# Fitting a helical minibinder to the acidic loops of a DUF2513 protein

The surface this binder covers consists largely of loops, rich in aspartate and glutamate, with an exposed phenylalanine among them. It belongs to a DUF2513 domain-containing protein from Alphaproteobacteria.

Target sequence: MADPENIARFKDMAGRLLGALYATHPESQFADASLIFGDDEPSGADQNLFDDTVGYLVENGYLTAIPPQDIRLNDRSFDVLQKPNPITPQESIGSSLATWAADTTSEIGRGVAAQAAGAALSLLYSVIKSGS

Starting minibinder, 71 residues: SEAKLRELERVQKEAWKVSRNAAKEVMALRARIRNGIDVEEARRELEEALARYRRENGEKQAEIARIRRQL

In silico complex, binder last:
Amino acid sequence: MADPENIARFKDMAGRLLGALYATHPESQFADASLIFGDDEPSGADQNLFDDTVGYLVENGYLTAIPPQDIRLNDRSFDVLQKPNPITPQESIGSSLATWAADTTSEIGRGVAAQAAGAALSLLYSVIKSGS
Amino acid sequence: SEAKLRELERVQKEAWKVSRNAAKEVMALRARIRNGIDVEEARRELEEALARYRRENGEKQAEIARIRRQL
């Protein structure tokens, strides 16, 4: 069953964010939309989605917030992102997301990234709910 | 109204510029500290940059909140 548009957009943003943070882990990053959009100004809707996505991921235990404005993958998220990508098992999930997040040239790349982000979030949710 | 929506977009753009400029400045200062270049000066500049960001972003977020309440 295909996700509703709002969920697909969230998964796309989350995947891009997770990939960007994986690429520099364990260094924390200033939580700014330029992590995703570079020098391209996001629309108001995209800025709101970025802010909401960061908030959701911190609140639900996917990211560590480091005052005053930094974020980083927590250990559990990093461990999950090191797992093999089920689509391209030669790469980790995190490496696949980081490579895709850097590729700005293809609409097909965006679709693949949304699917990879969905897989990553499903695995992370499963680990967080079952972990202790 | 249409005029309030355009005002909101303008302030959101200003907030984005404040945040992006802070992110670039912080990144450059952290690189200086990591590389051992003028570390004490860079640490002081970093504290100042973060304080400036909090003030400027706080002002923009308060303005955004005010405009949204008027919609």
């Amino acid at each position: 069953m295909a996700d509703p548009e709002n969920i697909a957009r969230f998964k796309d943003m989350a995947g891009r964010l997770l990939g960007a943070l994986y690429a520099t882990h364990p260094e924390s990053q200033f939580a700014d939309a330029s992590l995703i959009f570079g020098d391209d100004e996001p629309s108001g809707a995209d800025q709101n989605l970025f802010d909401d996505t960061v908030g959701y991921l911190v609140e639900n235990g996917y990211l560590t917030a480091i005052p005053p404005q930094d974020i980083r993958l927590n250990d559990r998220s990093f461990d999950v992102l090191q797992k093999p990508n089920p689509i391209t098992p030669q790469e980790s999930i995190g490496s696949s997301l980081a490579t895709w997040a850097a590729d700005t040239t293809s609409e097909i790349g965006r679709g693949v990234a949304a699917q990879a982000a969905g897989a990553a979030l499903s695995l992370l949710y499963s680990v967080i709910k079952s972990g202790s | 109204s249409e005029a309030k929506l355009r005002e909101l977009e303008r302030v959101q753009k200003e907030a984005w510029k404040v945040s992006r400029n802070a992110a670039k400045e912080v990144m450059a200062l952290r690189a200086r500290i990591r590389n051992g270049i003028d570390v004490e000066e860079a640490r002081r500049e970093l504290e100042e940059a973060l304080a400036r960001y909090r003030r400027e972003n706080g002002e923009k977020q308060a303005e955004i909140a005010r405009i949204r309440r008027q919609l």

The binder presents two helices. A22, A23 and V26 of the first join L50 and Y53 of the second around target F30. Binder K13, W16 and K24 meet the target loop from D39 to P42, while binder R30 and R34 form salt bridges with target D70 and E27, respectively.

All structures here are generated by a model, and every effect on binding is predicted by scoring them, not measured. Each candidate is built from and compared with the parent, meaning the best design so far.

## The aromatic patch and the acidic loop

The first candidate carries Y53→K in the second helix, and predicted affinity falls sharply. The tyrosine rests against target F30 and Q69, whereas the lysine variant cannot be placed reliably on the target. A flexible, charged chain is probably a poor replacement for a ring beside phenylalanine.

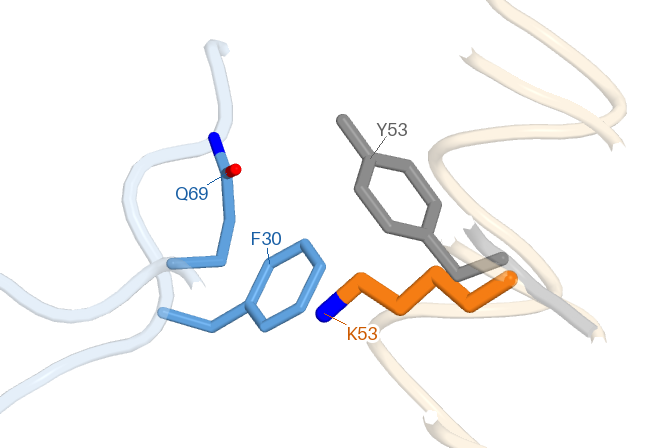
Y53→K is laid onto the parent's pose, with the old side chain gray, the new one orange and target F30 and Q69 blue. Each close-up shows one of several predicted models, with close polar atoms joined by dashes; the text goes by what most predictions agree on, which may be fewer bonds.

K13→E, in the first helix, is inferior by the score. The lysine lies against target E41, and the variant's binding mode is uncertain. Repulsion between neighboring glutamates is a plausible cause.

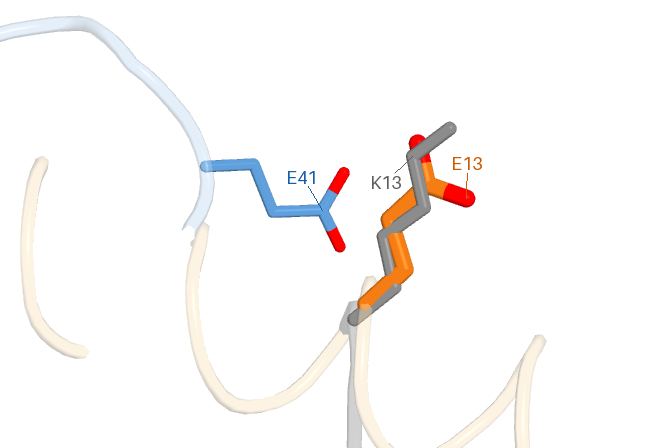
Binder K13→E is shown beside target E41.

With R20→F, predicted binding is greatly reduced. The arginine only grazes target D32, S34, G38 and D39, yet no dependable complex emerges without it. Such light contacts explain little, although a positive charge may matter near so many carboxylates.

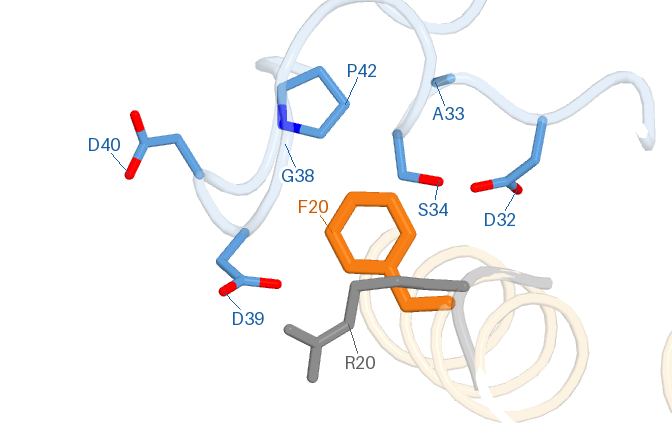
R20→F is overlaid on the parent's pose near target D32, S34, G38 and D39.

S19→H is expected to hurt badly. The serine hydrogen-bonds to target D32, while histidine leaves the binder's position in doubt. Its rigid ring may fit this spot poorly.

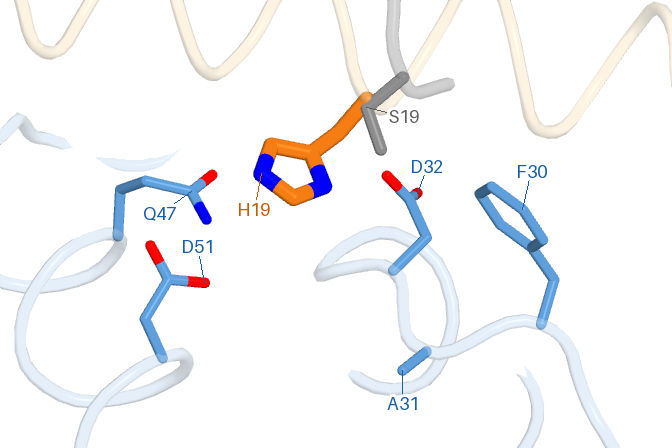
S19→H appears with target F30, D32, Q47 and D51.

The pair A23→P/R34→K has a strongly negative predicted effect. In the parent, A23 nestles against target F30 and D32, and R34 pairs with target E27; the variant has no trustworthy placement. Proline tends to disrupt helices and is the likelier culprit, but neither substitution is tested alone.

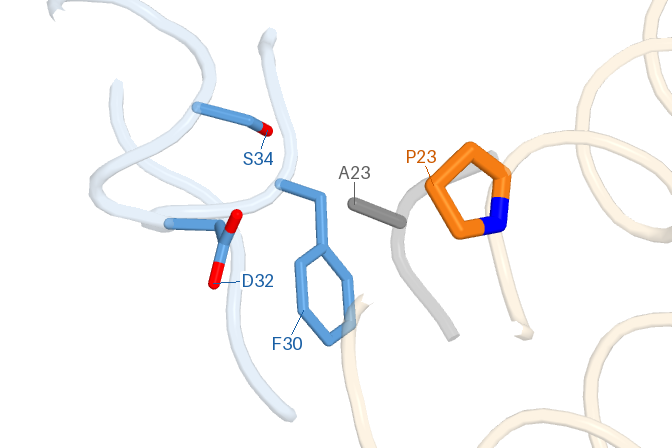
A23→P is drawn on the parent's pose with target F30, D32 and S34.

W16→G/Y53→F raises predicted affinity, and this candidate becomes the parent. F53 keeps the contacts with target F30 and Q69. The tryptophan's packing along target D39 to P42 disappears, and glycine merely brushes target D32 and Q47. Binder R20 gains hydrogen bonds from its own backbone to target D32 and to the backbone of target D40, while binder K13 loses its packing on E41 and K24 its salt bridge to D39. Removing the bulky indole may let R20 settle against the loop, though the credit cannot be divided between the substitutions.

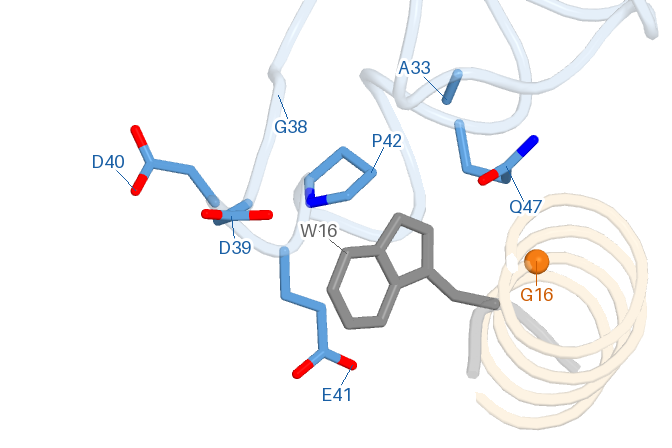
W16→G is shown with the target's G38 to P42 loop and Q47.

On this parent, G16→F is far inferior by the score. Where glycine made little contact, the ring leans on target E41 and P42, and binder R20 loses its new hydrogen bonds to target D32 and D40. In this arrangement, a ring and the arginine seem to compete for the loop.

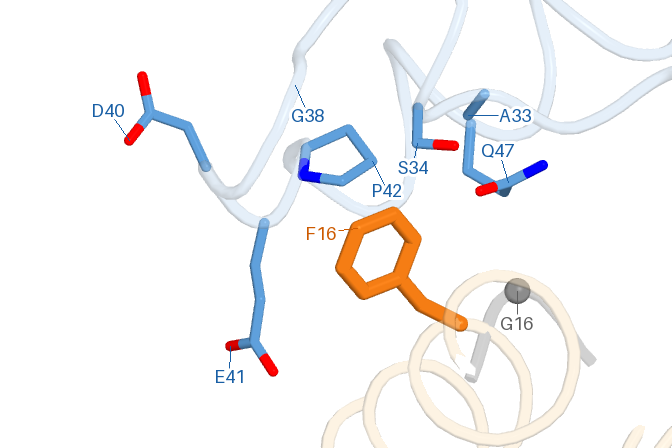
G16→F appears among target D40, E41, P42 and Q47.

## The rim and the center of the interface

R68→I, near the end of the second helix, lowers predicted affinity steeply. The arginine hydrogen-bonds to target N48, which an isoleucine side chain cannot do, and the variant finds no convincing orientation. The loss of charge or polarity may be responsible.

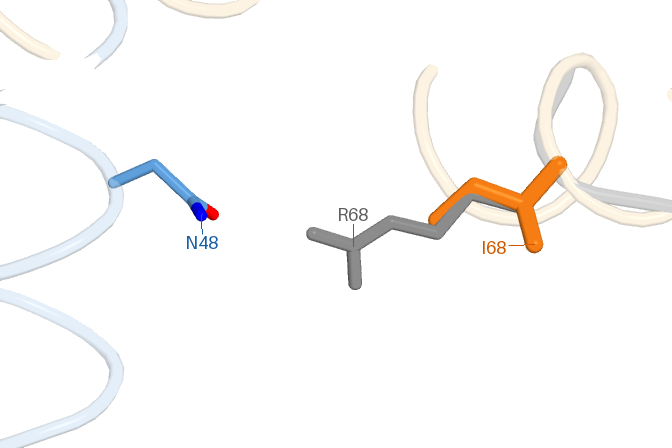
R68→I is superimposed on the parent's pose beside target N48.

S19→N/V26→F is expected to hurt considerably. It alters both the serine that bonds to target D32 and the valine that touches target F30, leaving the modelled complex unreliable. A larger residue at binder position 26 could crowd F30, but either substitution might be at fault.

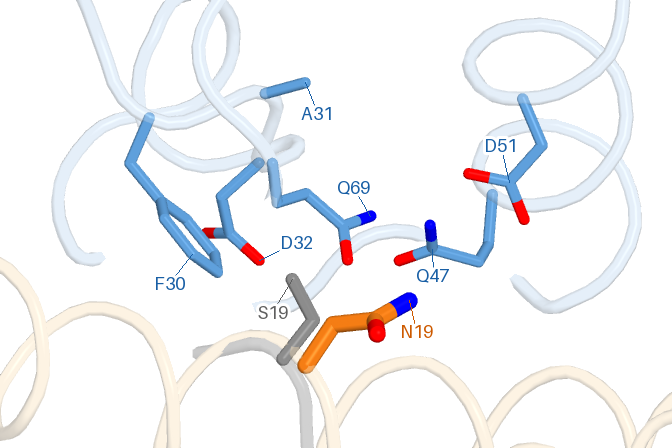
S19→N is shown near target F30, D32, Q47 and D51.

For R20→Y, the predicted effect is strongly negative. The parent's arginine hydrogen-bonds to the target backbone at G38, D39 and D40, and through its own backbone to target D32. Tyrosine, like phenylalanine earlier, gives no credible placement, suggesting that an aromatic ring cannot replace arginine's charge and hydrogen-bond donors.

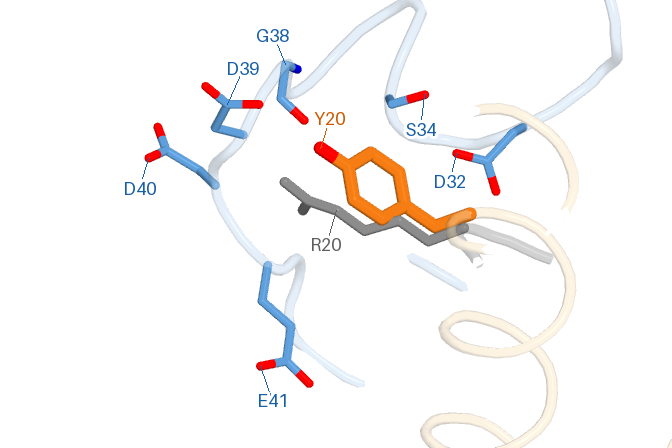
R20→Y is set on the parent's pose by target D32, G38, D39 and D40.

Predicted binding is much reduced by F53→L. The phenylalanine sits against target F30 and Q69, and with leucine the docking becomes uncertain. Hydrophobicity alone appears insufficient here; a flat ring probably fits better.

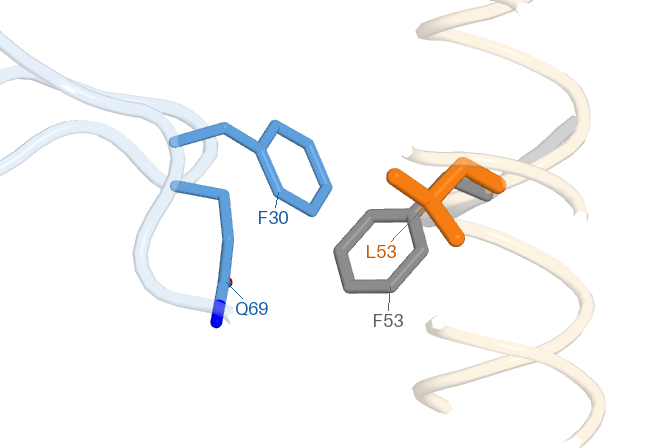
F53→L is laid onto the parent's pose with target F30 and Q69.

K13→R leaves predicted binding essentially unchanged and is not kept. By now the lysine only skims target E41 to G44, and arginine finds no lasting partner. Both are positive, which may explain why this swap is tolerated when glutamate was not.

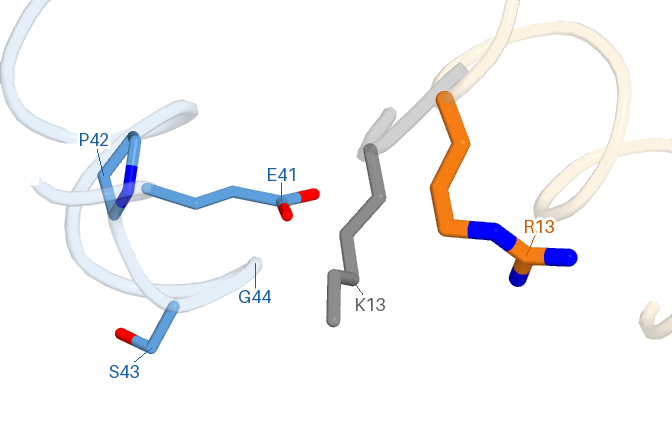
K13→R appears alongside target E41, P42, S43 and G44.

## The middle of the first helix

With S19→K, predicted affinity rises, and the substitution is carried forward. The serine's hydrogen bond to target D32 gives way to a salt bridge with D51, on a target helix, and binder R20 loses its backbone bond to D32. Lysine has a reach and a full positive charge that histidine and asparagine lack, and the new ion pair apparently outweighs the losses.

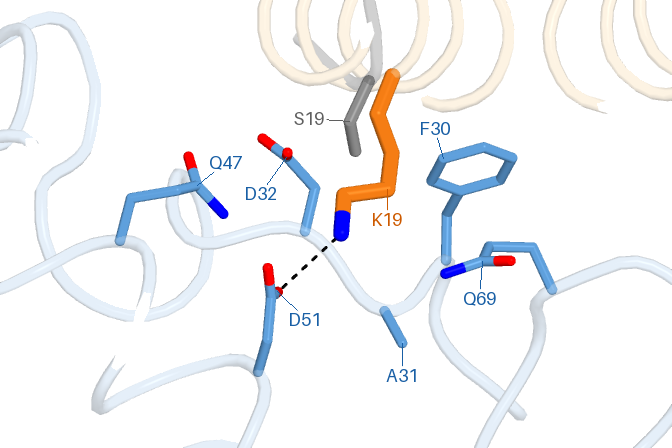
S19→K is drawn with target F30, D32, Q47 and D51.

G16→F, now made on the parent containing K19, is superior by the score and is retained. Glycine has no persistent contact here, whereas the ring packs against target Q47 instead of E41 and P42 as it did before. The two G16→F candidates differ only at position 19, so the lysine presumably shifts the binder enough to give the ring another resting place. A substitution rejected in one background can deserve another try once a neighbor changes.

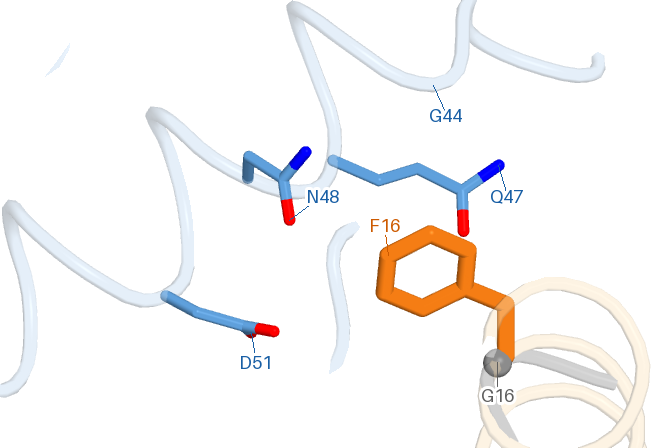
G16→F is shown with target G44, Q47, N48 and D51.

## Along the second helix

R68→K has a roughly neutral predicted effect, so the parent stays. R68 no longer holds target N48 in this design, and lysine makes no stable contact either. Keeping the charge may be enough, although isoleucine was tried on a different parent.

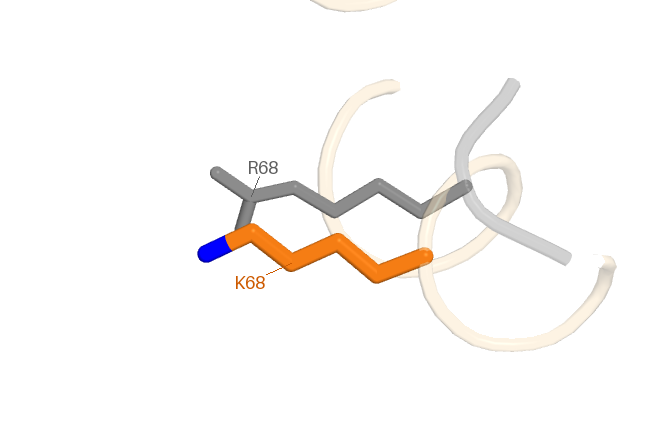
R68→K is shown with no target residue near enough to draw.

The binder substitutions A31→E/F53→Y leave predicted affinity about level and are not adopted. Position 31, in the first helix, has no regular target partner before or after. Tyrosine preserves the packing on target F30 and Q69, adds contact with P68 and hydrogen-bonds to Q69. These contacts do not explain the lack of gain, and opposing effects of the two substitutions cannot be excluded.

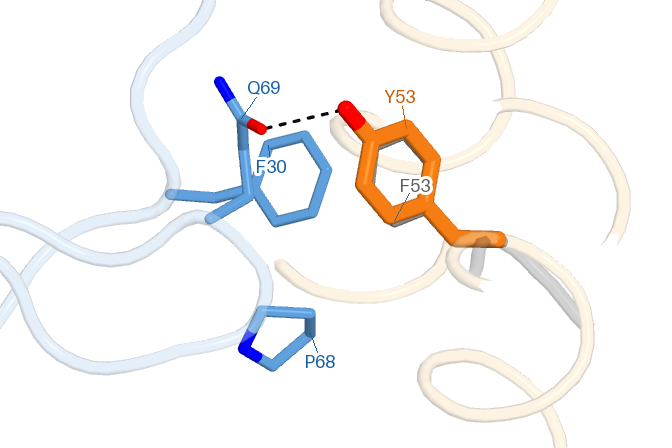
F53→Y appears beside target F30, P68 and Q69.

## The interface as a whole

The best design is the candidate that adds G16→F to the K19 parent. Its net substitutions are W16→F/S19→K/Y53→F, its interface is modelled with confidence, and its predicted binding is greatly improved over the start.

Final sequence: SEAKLRELERVQKEAFKVKRNAAKEVMALRARIRNGIDVEEARRELEEALARFRRENGEKQAEIARIRRQL

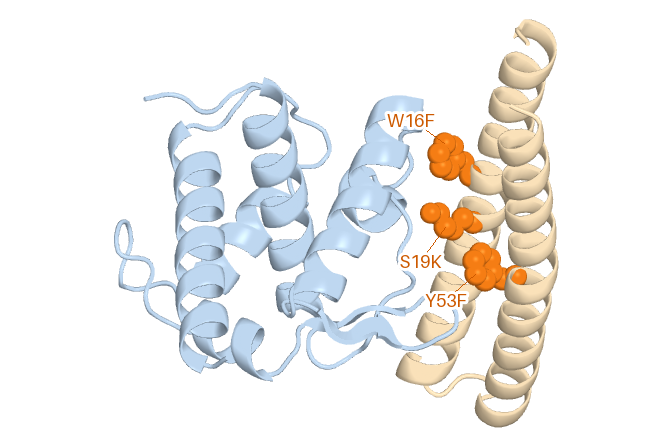
The final complex shows the target in pale blue and the binder in pale orange, with side chains that differ from the start as orange spheres.

The predictions favor a hydrophobic cradle for target F30, built from binder A22, A23, V26, L50 and an aromatic ring at position 53, where phenylalanine or tyrosine serves. Around it they favor long, positive side chains: K19 reaching target D51, and R20 bonding to the backbone of target D39 while lying against E41. Binder R30 and R34 keep their salt bridges to target D70 and E27, though neither is tested alone. Phenylalanine at position 16, resting on target Q47, is expected to help with lysine at 19 but to hurt with serine there.

They argue against lysine or leucine at binder position 53, aromatic residues at 20, histidine at 19, glutamate at 13 and isoleucine at 68, as well as the pairs A23→P/R34→K and S19→N/V26→F. At the rim, positions 13 and 68 are predicted to accept either lysine or arginine.